# Minibinder mutants against an ATPase nucleotide-binding domain

The target was the ATPase F1/V1/A1 complex alpha/beta subunit nucleotide-binding domain-containing protein from Bacilli.

Target sequence: MICIYVAIGQKESTVRGVVETLRKHGALDYTIVVTASASQPAPLLYLAPYAGVTMGEEFMYNGKHVLVVYDDLSKQAAAYRELSLLLRRPPGREAFPGDVFYLHSRLLERAAKLDDEKGVLSQHCLS

Starting binder: GDVIEITLEIEKKGDSVPRIFEVDADVLEEFEEALVEVEDETDDIVEIARRLLSVVFDDDITEDVIDAIKDVAKGDGSGVVFMNFRLRR

Predicted structure:
Amino acid sequence: MICIYVAIGQKESTVRGVVETLRKHGALDYTIVVTASASQPAPLLYLAPYAGVTMGEEFMYNGKHVLVVYDDLSKQAAAYRELSLLLRRPPGREAFPGDVFYLHSRLLERAAKLDDEKGVLSQHCLS
Amino acid sequence: GDVIEITLEIEKKGDSVPRIFEVDADVLEEFEEALVEVEDETDDIVEIARRLLSVVFDDDITEDVIDAIKDVAKGDGSGVVFMNFRLRR
């Protein structure tokens, strides 16, 4: 099994601590860490989960079982909202009680679409 | 100007060869515009990621980044990949 840990909008020192904990437990033998720190512009925070899914999909197409862990998607949702404001999108999107839900539903739906292949891609959201 | 520094570091059994890419930060505005267009055209997360990556990087850097990701996917999953984005002045 391959694990992909996506650290979104966290301090670099915090991410380094997670990597060291994974190393001490021998988990780095099967874990990839993708990160965009809290100080980075919103586009980069938005991009990090997609980079993680791209890696997961490549492993799955090679017949591996993949778990992608997001820590945490609330930071991606905040980046998405900031991008929407910069793009001056109309505020009439009253589906915004569900906008974060739609964003994360697309990420999570990917695993269901790929279940017909040789591999499995599972996703887990930390909060 | 401002530069986005992208570091891909692949460490395998203590060996590490970082790949460092520098992209002009002016592309961040193009990224924001492309995001609107891409979301209107597709729900495919991987296609979204590829299109957005190609906005951030020029063609040569985009190909190198994609190849590095594919090289990690071809392995057994051992090793550490840092994809760290940093705005640098």

Every structure and binding effect described here was computed, not measured.

## E33Q, E39D, L87A

Binder Glu33 and Glu39 sat in the first helix, and Leu87 in the third strand. The starting design had no reliable pose from which to read their contacts. Predicted binding was essentially unchanged in the mutant, which also lacked a dependable placement. The starting design remained the running best.

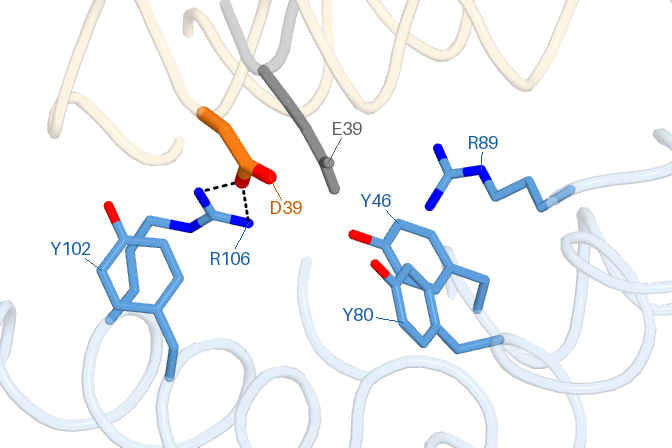
E39D near target Tyr80, Arg89 and Arg106, with the old side chain gray, the new one orange and target residues blue. Only one of the repeated predictions is pictured each time, with dashes for its possible hydrogen bonds; the text follows the consensus of the predictions, so the two can differ.

## I45D, A49G, L87Y

These replacements changed binder Ile45 and Ala49 in the second helix, along with Leu87, none with known contacts. The mutant was predicted to bind more tightly and became the running best.

Asp45 formed a salt bridge with target Arg106, packed against target Tyr50 and hydrogen-bonded to the backbone of target Leu107. Gly49 grazed that same tyrosine. Binder Tyr87 lay against target Pro41 and made a backbone hydrogen bond to target Gln40. Anchoring at separate sites may have settled the pose.

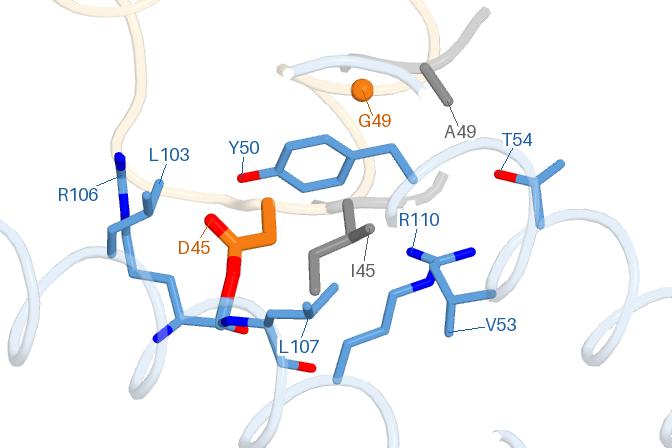
I45D and A49G with target Tyr50, Arg106 and Leu107.

## E9W, S78K, F82Y

In the binder's strands, Glu9 paired with target Arg16, and Phe82 covered target Val15, Arg16, Val19, Val33 and Thr35. Loop residue Ser78 had no steady partner. Together, the replacements were predicted to weaken binding.

Trp9 lost the salt bridge, Tyr82 kept only target Val33 and Thr35, and Lys78 brushed target Asp29. Giving up both contacts with Arg16 was a plausible cost.

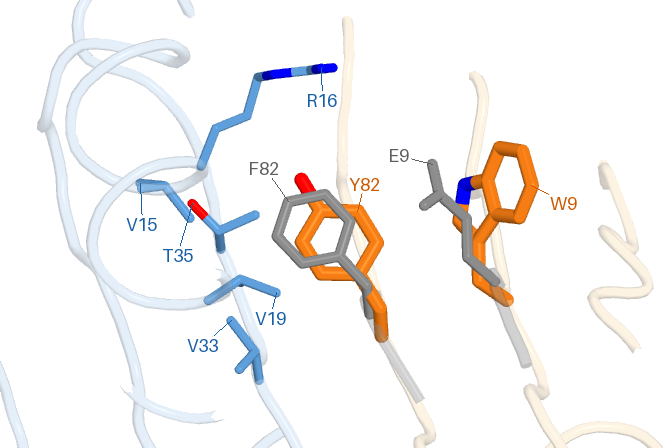
F82Y and E9W with target Val15, Arg16, Val19, Val33 and Thr35.

## L35S, L53A, R86W

Binder Leu35, in the first helix, touched target Tyr46, Leu83 and Leu87, while Leu53 in the second met target Leu47. Strand residue Arg86 formed a salt bridge with target Glu12. This mutant was predicted to bind far more weakly, and no reliable pose emerged. Shrinking both leucines probably stripped away hydrophobic packing, and tryptophan could not supply the lost charge.

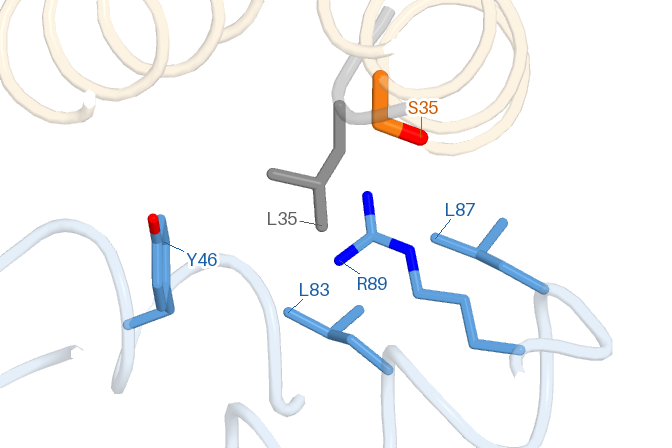
L35S, overlaid on the earlier pose, with target Tyr46, Leu83 and Leu87.

## E9R, V46I, S78Q

Binder Glu9 paired with target Arg16, Val46 in the second helix rested against target Arg110, and Ser78 had no lasting contact. The prediction was for much weaker binding, without a dependable pose. Reversing the charge opposite Arg16 could have turned attraction into repulsion, though that replacement was not tested alone.

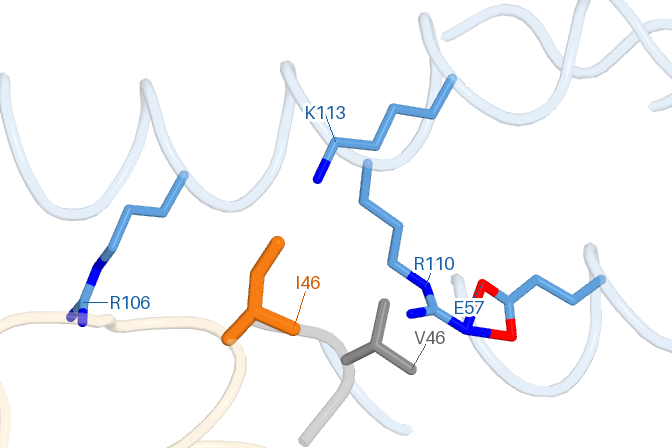
V46I, overlaid on the earlier pose, with target Glu57, Arg106 and Arg110.

## V36G, D43N, R50Y

Binder Val36, in the first helix, packed against target Leu87, and loop residue Asp43 skimmed target Tyr102 and Arg106. Arg50, in the second helix, paired with target Glu57 but lay near the like charge of Arg110. The mutant was predicted to bind more weakly.

Gly36 only grazed target Arg89, and Asn43 remained peripheral. Tyr50 met target Thr54 and hydrogen-bonded to Glu58, while binder Lys70 lost its salt bridge to that glutamate. The lost charge pairs may have outweighed new packing elsewhere.

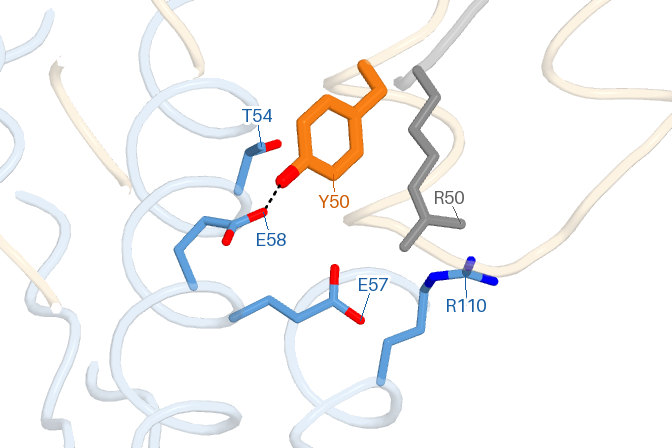
R50Y with target Thr54, Glu57, Glu58 and Arg110.

## V36P, E39L, F82I

Binder Val36 touched target Leu87. Nearby Glu39 hydrogen-bonded to target Tyr80 and formed salt bridges with Arg89 and Arg106, while strand residue Phe82 covered the patch around target Val19. With these replacements the binder was predicted to bind far more tightly, making it the running best.

Pro36 made only light contact, Leu39 packed against target Tyr80, and Ile82 met target Val19 and Val33. Leucine may have suited the aromatic ring, and branched isoleucine generally favors strands. Still, with salt bridges lost, the contacts did not explain so large a gain.

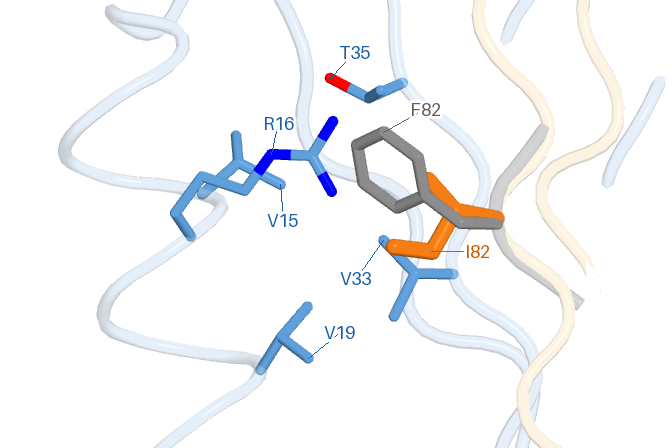
F82I with target Val15, Arg16, Val19, Val33 and Thr35.

## P36D, R50H, G77H

Binder Pro36 grazed target Leu87 and Arg89, and loop residue Gly77 brushed target Leu28, Asp29 and Tyr30. Binder Arg50 now packed against target Thr54 and paired with Glu58. Weaker binding was predicted for this mutant.

Asp36 gained a salt bridge to target Arg89, but His50 kept only faint contacts and His77 had no steady ones. Binder Asp44 also lost its pairing with target Arg110. Losses along the second helix apparently exceeded the gain.

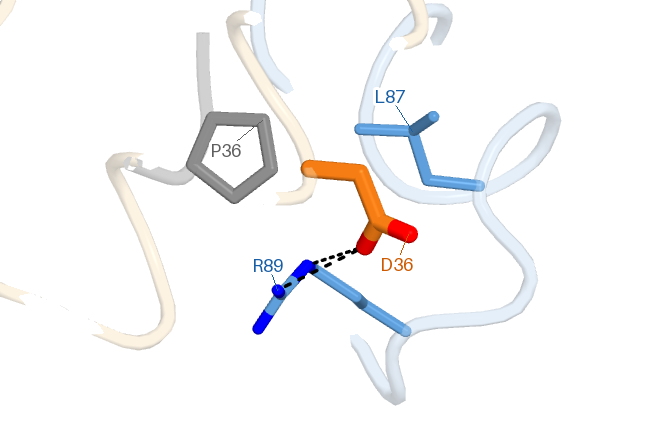
P36D with target Leu87 and Arg89.

## S78G, G79M, F85Y

In the binder's loop, Ser78 shared a backbone hydrogen bond with target Asp29, and Gly79 skimmed target Leu28. Strand residue Phe85 packed against target Leu44, Ala48 and Ala51. The mutant was predicted to bind much more weakly.

Met79 took over the backbone bond from position 78 and reached target Tyr30 and Ile32. Tyr85 kept its backbone bond to target Thr35 but packed only against Ala51. Its hydroxyl may have fitted poorly in this nonpolar site.

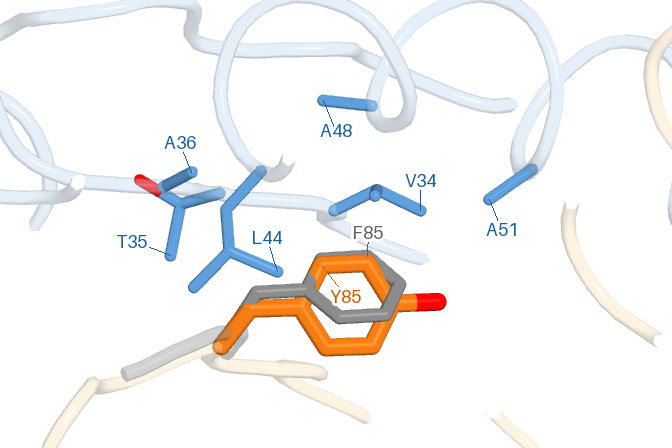
F85Y with target Thr35, Leu44, Ala48 and Ala51.

## E9I, D43L, R50Y

Binder Glu9 and Arg50 held salt bridges to target Arg16 and Glu58, respectively, and Asp43 lightly touched target Arg106. Predicted binding fell steeply.

Ile9 found no steady partner, Tyr50 offered target Glu58 a neutral hydrogen bond, and Leu43 made a backbone hydrogen bond to target Arg106. Binder Phe31 also lost target Leu47 and Leu83. The missing charge pairs and packing probably both contributed.

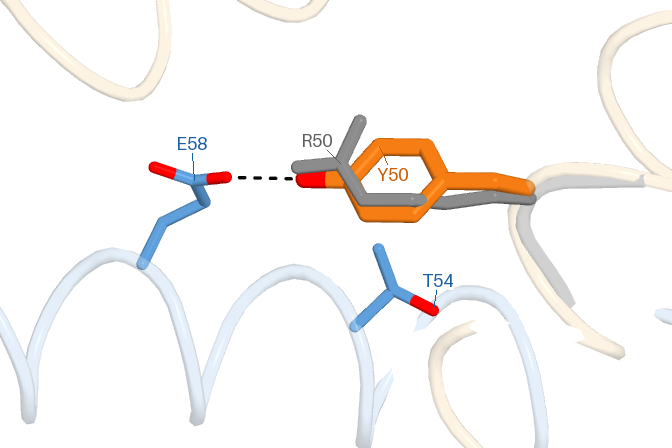
R50Y with target Thr54 and Glu58.

## S78P, V80I, V81S

Binder Ser78 bonded through its backbone to target Asp29, loop neighbor Val80 touched target Leu28, and Val81 in the third strand touched target Ile32. This mutant was predicted to bind more tightly and took over as the running best.

Pro78 nestled against target Ile2, Tyr30 and Ile32, with Ile80 also meeting Ile32. Ser81 contacted target Leu28 and retained the backbone bond to target Val33. The loop seemed to cover this hydrophobic patch better, perhaps stiffened by proline, although binder Asp45 lost its salt bridge.

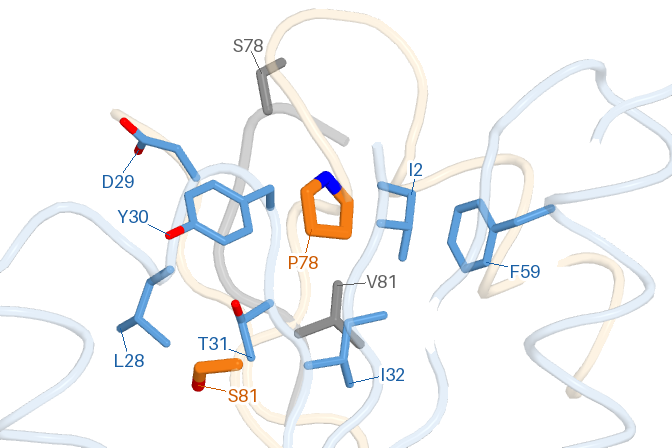
S78P and V81S, with the old binder overlaid on the new pose, near target Ile2, Leu28, Tyr30 and Ile32.

## F31W, D40Q, I80L

In the binder's first helix, Phe31 sat among target Pro43, Tyr46, Leu47 and Leu83, while Asp40 had no steady partner. Ile80 touched target Ile32. Far weaker binding was predicted.

Trp31 lost target Leu47, Gln40 remained free, and Leu80 kept the isoleucine contact. Binder Glu9 also lost its salt bridge. The larger ring may have disturbed the fit, but the change in branching at position 80 could also have mattered.

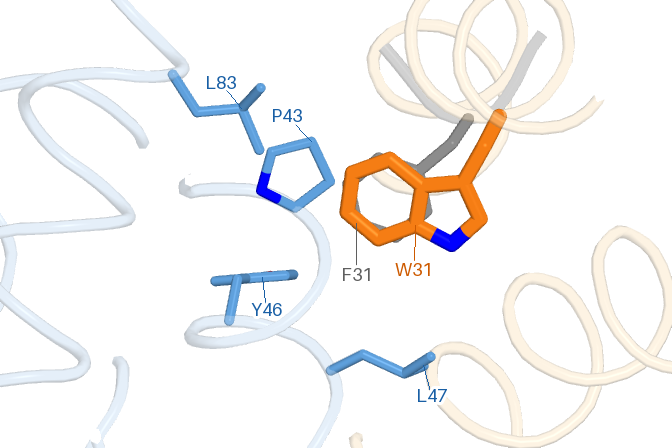
F31W with target Pro43, Tyr46, Leu47 and Leu83.

## D45N, L52E, L53H

All three replacements fell in the binder's second helix. Asp45 hydrogen-bonded to the backbone of target Leu107, Leu52 packed against target Tyr46, and Leu53 against target Leu47, Ala51 and Thr54. The mutant was predicted to bind far more weakly and could not be placed reliably. Polar side chains probably suited this largely hydrophobic face poorly.

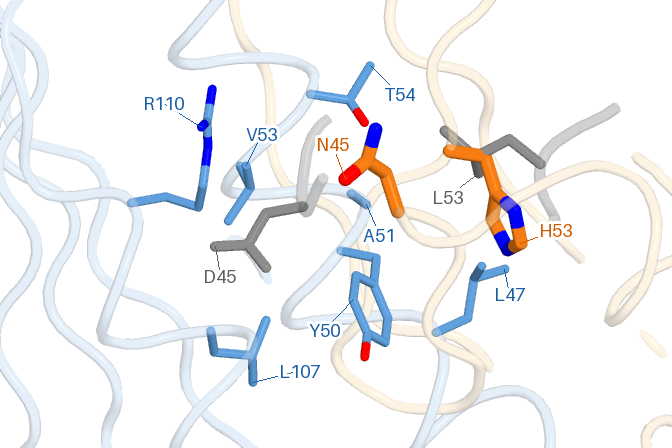
D45N and L53H, overlaid on the earlier pose, with target Leu47, Tyr50, Ala51 and Leu107.

## P36Y, L53D, F85L

Binder Pro36 grazed target Arg89, Leu53 lay against target Leu47, Ala51 and Thr54, and Phe85 against target Leu44 and Ala51. The combination was predicted to weaken binding greatly.

The pose shifted, and Asp53 left its hydrophobic site for target Tyr50 and Arg106. Tyr36 packed against target Leu87, and Leu85 kept target Ala51. Binder Glu9 and Glu11 lost their salt bridges. The charge at position 53 may have driven the rearrangement.

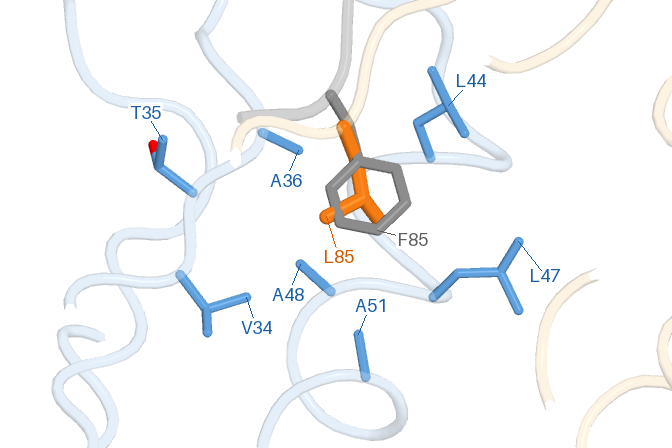
F85L with target Thr35, Leu44, Ala48 and Ala51.

## D43E, I69Y, I82D

Binder Asp43 skimmed target Arg106, Ile69 in the third helix met target Met55 and Phe59, and Ile82 touched target Val19. Here the binder was predicted to bind much more weakly.

Glu43 had no lasting contact, Tyr69 exchanged target Phe59 for Ile32, and Asp82 lost target Val19. A carboxylate beside that valine was probably unfavorable, and the bulky tyrosine may have added strain.

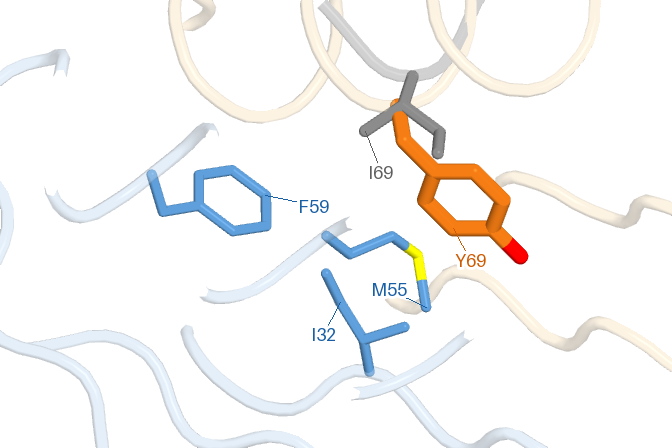
I69Y with target Ile32, Met55 and Phe59.

## D40R, V46A, F85L

Binder Asp40 had no steady partner, Val46 touched target Val53 and Glu57, and Phe85 packed against target Leu44 and Ala51. Tighter binding was predicted, and the mutant became the running best.

Neither Arg40 nor Ala46 held a steady contact. Leu85 met target Ala48 and kept its backbone bond to Thr35. Elsewhere, binder Pro36, Leu53 and Lys70 gained packing, suggesting a subtle reseating. F85L had also appeared alongside P36Y and L53D, so that earlier loss more likely came from those replacements.

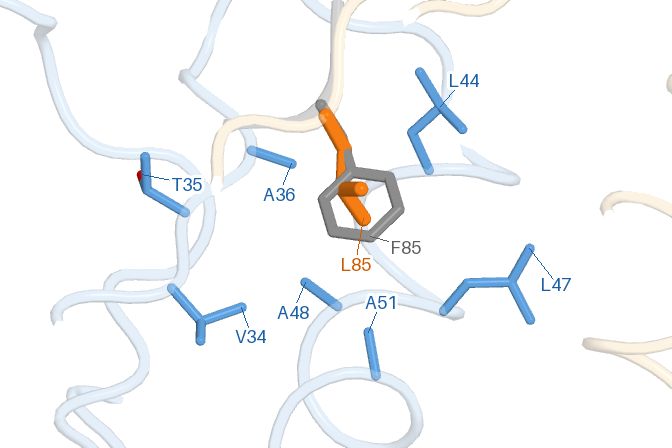
F85L with target Thr35, Leu44, Leu47, Ala48 and Ala51.

## D45A, M83S, L85E

Binder Asp45 now hydrogen-bonded to target Tyr50. In the third strand, Met83 packed against target Val34 and Met55, and Leu85 against target Ala48, both also pairing with the target's backbone. The mutant was predicted to bind far more weakly, with no dependable pose. The strand probably needed nonpolar side chains to support its backbone pairing, and alanine could not bond to the tyrosine as aspartate had.

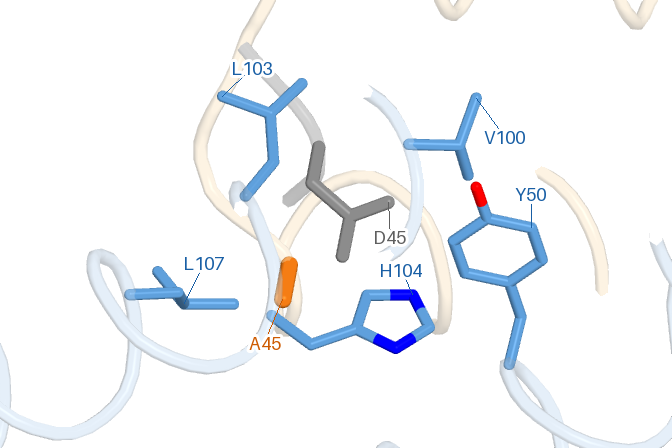
D45A, overlaid on the earlier pose, with target Tyr50, Leu103 and Leu107.

## D45M, A46M, I80L

Binder Asp45 bonded to target Tyr50, Ala46 had no lasting contact, and Ile80 touched target Ile32. Predicted binding was much weaker.

Met45 spread over target Tyr50, Arg106, Leu107 and Arg110, Met46 reached target Glu57 and Arg110, and Leu80 added target Met55. This broader packing did not explain the result. Losing the aspartate's hydrogen bond may have mattered, as may I80L, which had now featured in two large predicted losses.

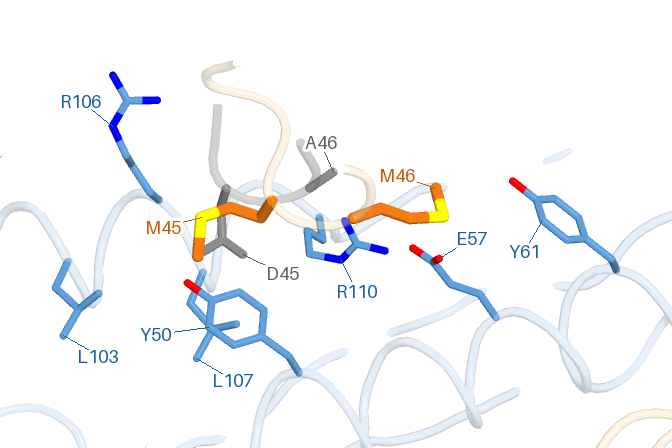
D45M and A46M with target Tyr50, Glu57, Arg106, Leu107 and Arg110.

## L28A, A73L, R86M

Binder Leu28, in the first helix, touched target Pro43, and Ala73, in the third, sat against target Phe59. Binder Arg86 paired with target Glu12 and packed against Gln40. The mutant was predicted to bind far more weakly and had no reliable placement. Lost packing, crowding at the phenylalanine and the missing salt bridge were all possible causes.

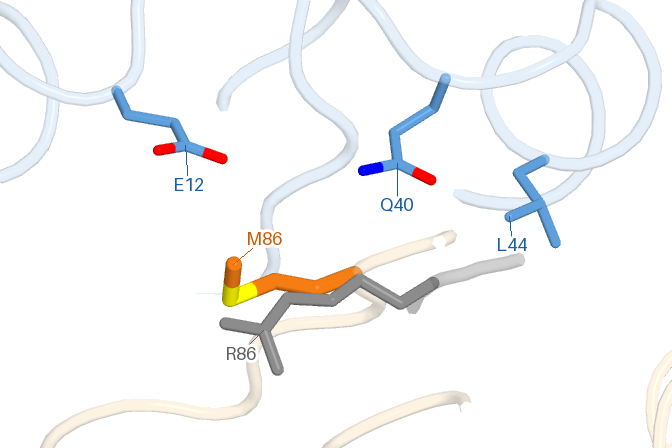
R86M, overlaid on the earlier pose, with target Glu12, Gln40 and Leu44.

## The final design and what the predictions favored

The best design was the D40R, V46A, F85L mutant, which also carried I45D, A49G, L87Y, V36P, E39L, F82I, S78P, V80I and V81S. It had a well-defined modelled interface and was predicted to bind far more tightly than the start.

Final binder: GDVIEITLEIEKKGDSVPRIFEVDADVLEEFEEALPEVLRETDDDAEIGRRLLSVVFDDDITEDVIDAIKDVAKGDGPGISIMNLRYRR

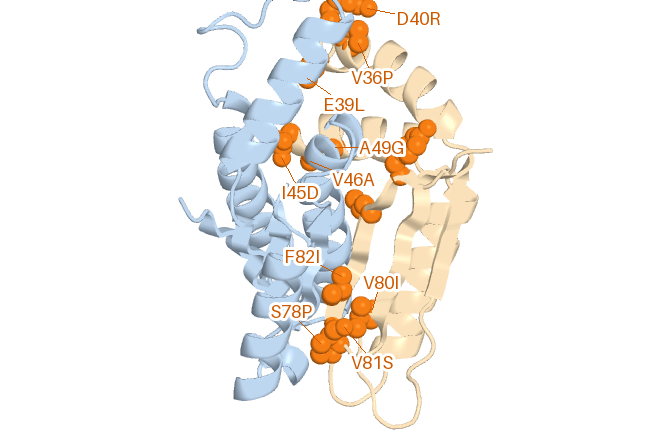
The final complex, with the target pale blue, the binder pale orange and side chains that differ from the start as orange spheres.

Because replacements came in groups, individual preferences remained inferences. The predictions favored a binder strand paired with the backbone of target Val33 and Thr35, with nonpolar Ile82, Met83 and Leu85 along it and Tyr87 against target Pro41. Just before it, binder Pro78 and Ile80 covered target Ile32.

On the helices, they favored hydrophobic binder residues at 28, 31, 35, 39, 52 and 53, facing target Pro43, Tyr46, Leu47, Tyr80, Leu83 and Leu87. Binder Ile69 and small Ala73 suited target Phe59. Polar support came from binder Glu9, Glu11, Lys70 and Arg86, opposite target Arg16, Arg23, Glu58 and Glu12, respectively, and from binder Asp45 at target Tyr50.

The predictions disfavored removing the charges at binder positions 9, 45, 50 and 86, shrinking the interface leucines, enlarging Phe31, Ile69 or Ala73, and placing polar or charged side chains at 52, 53, 82, 83 or 85.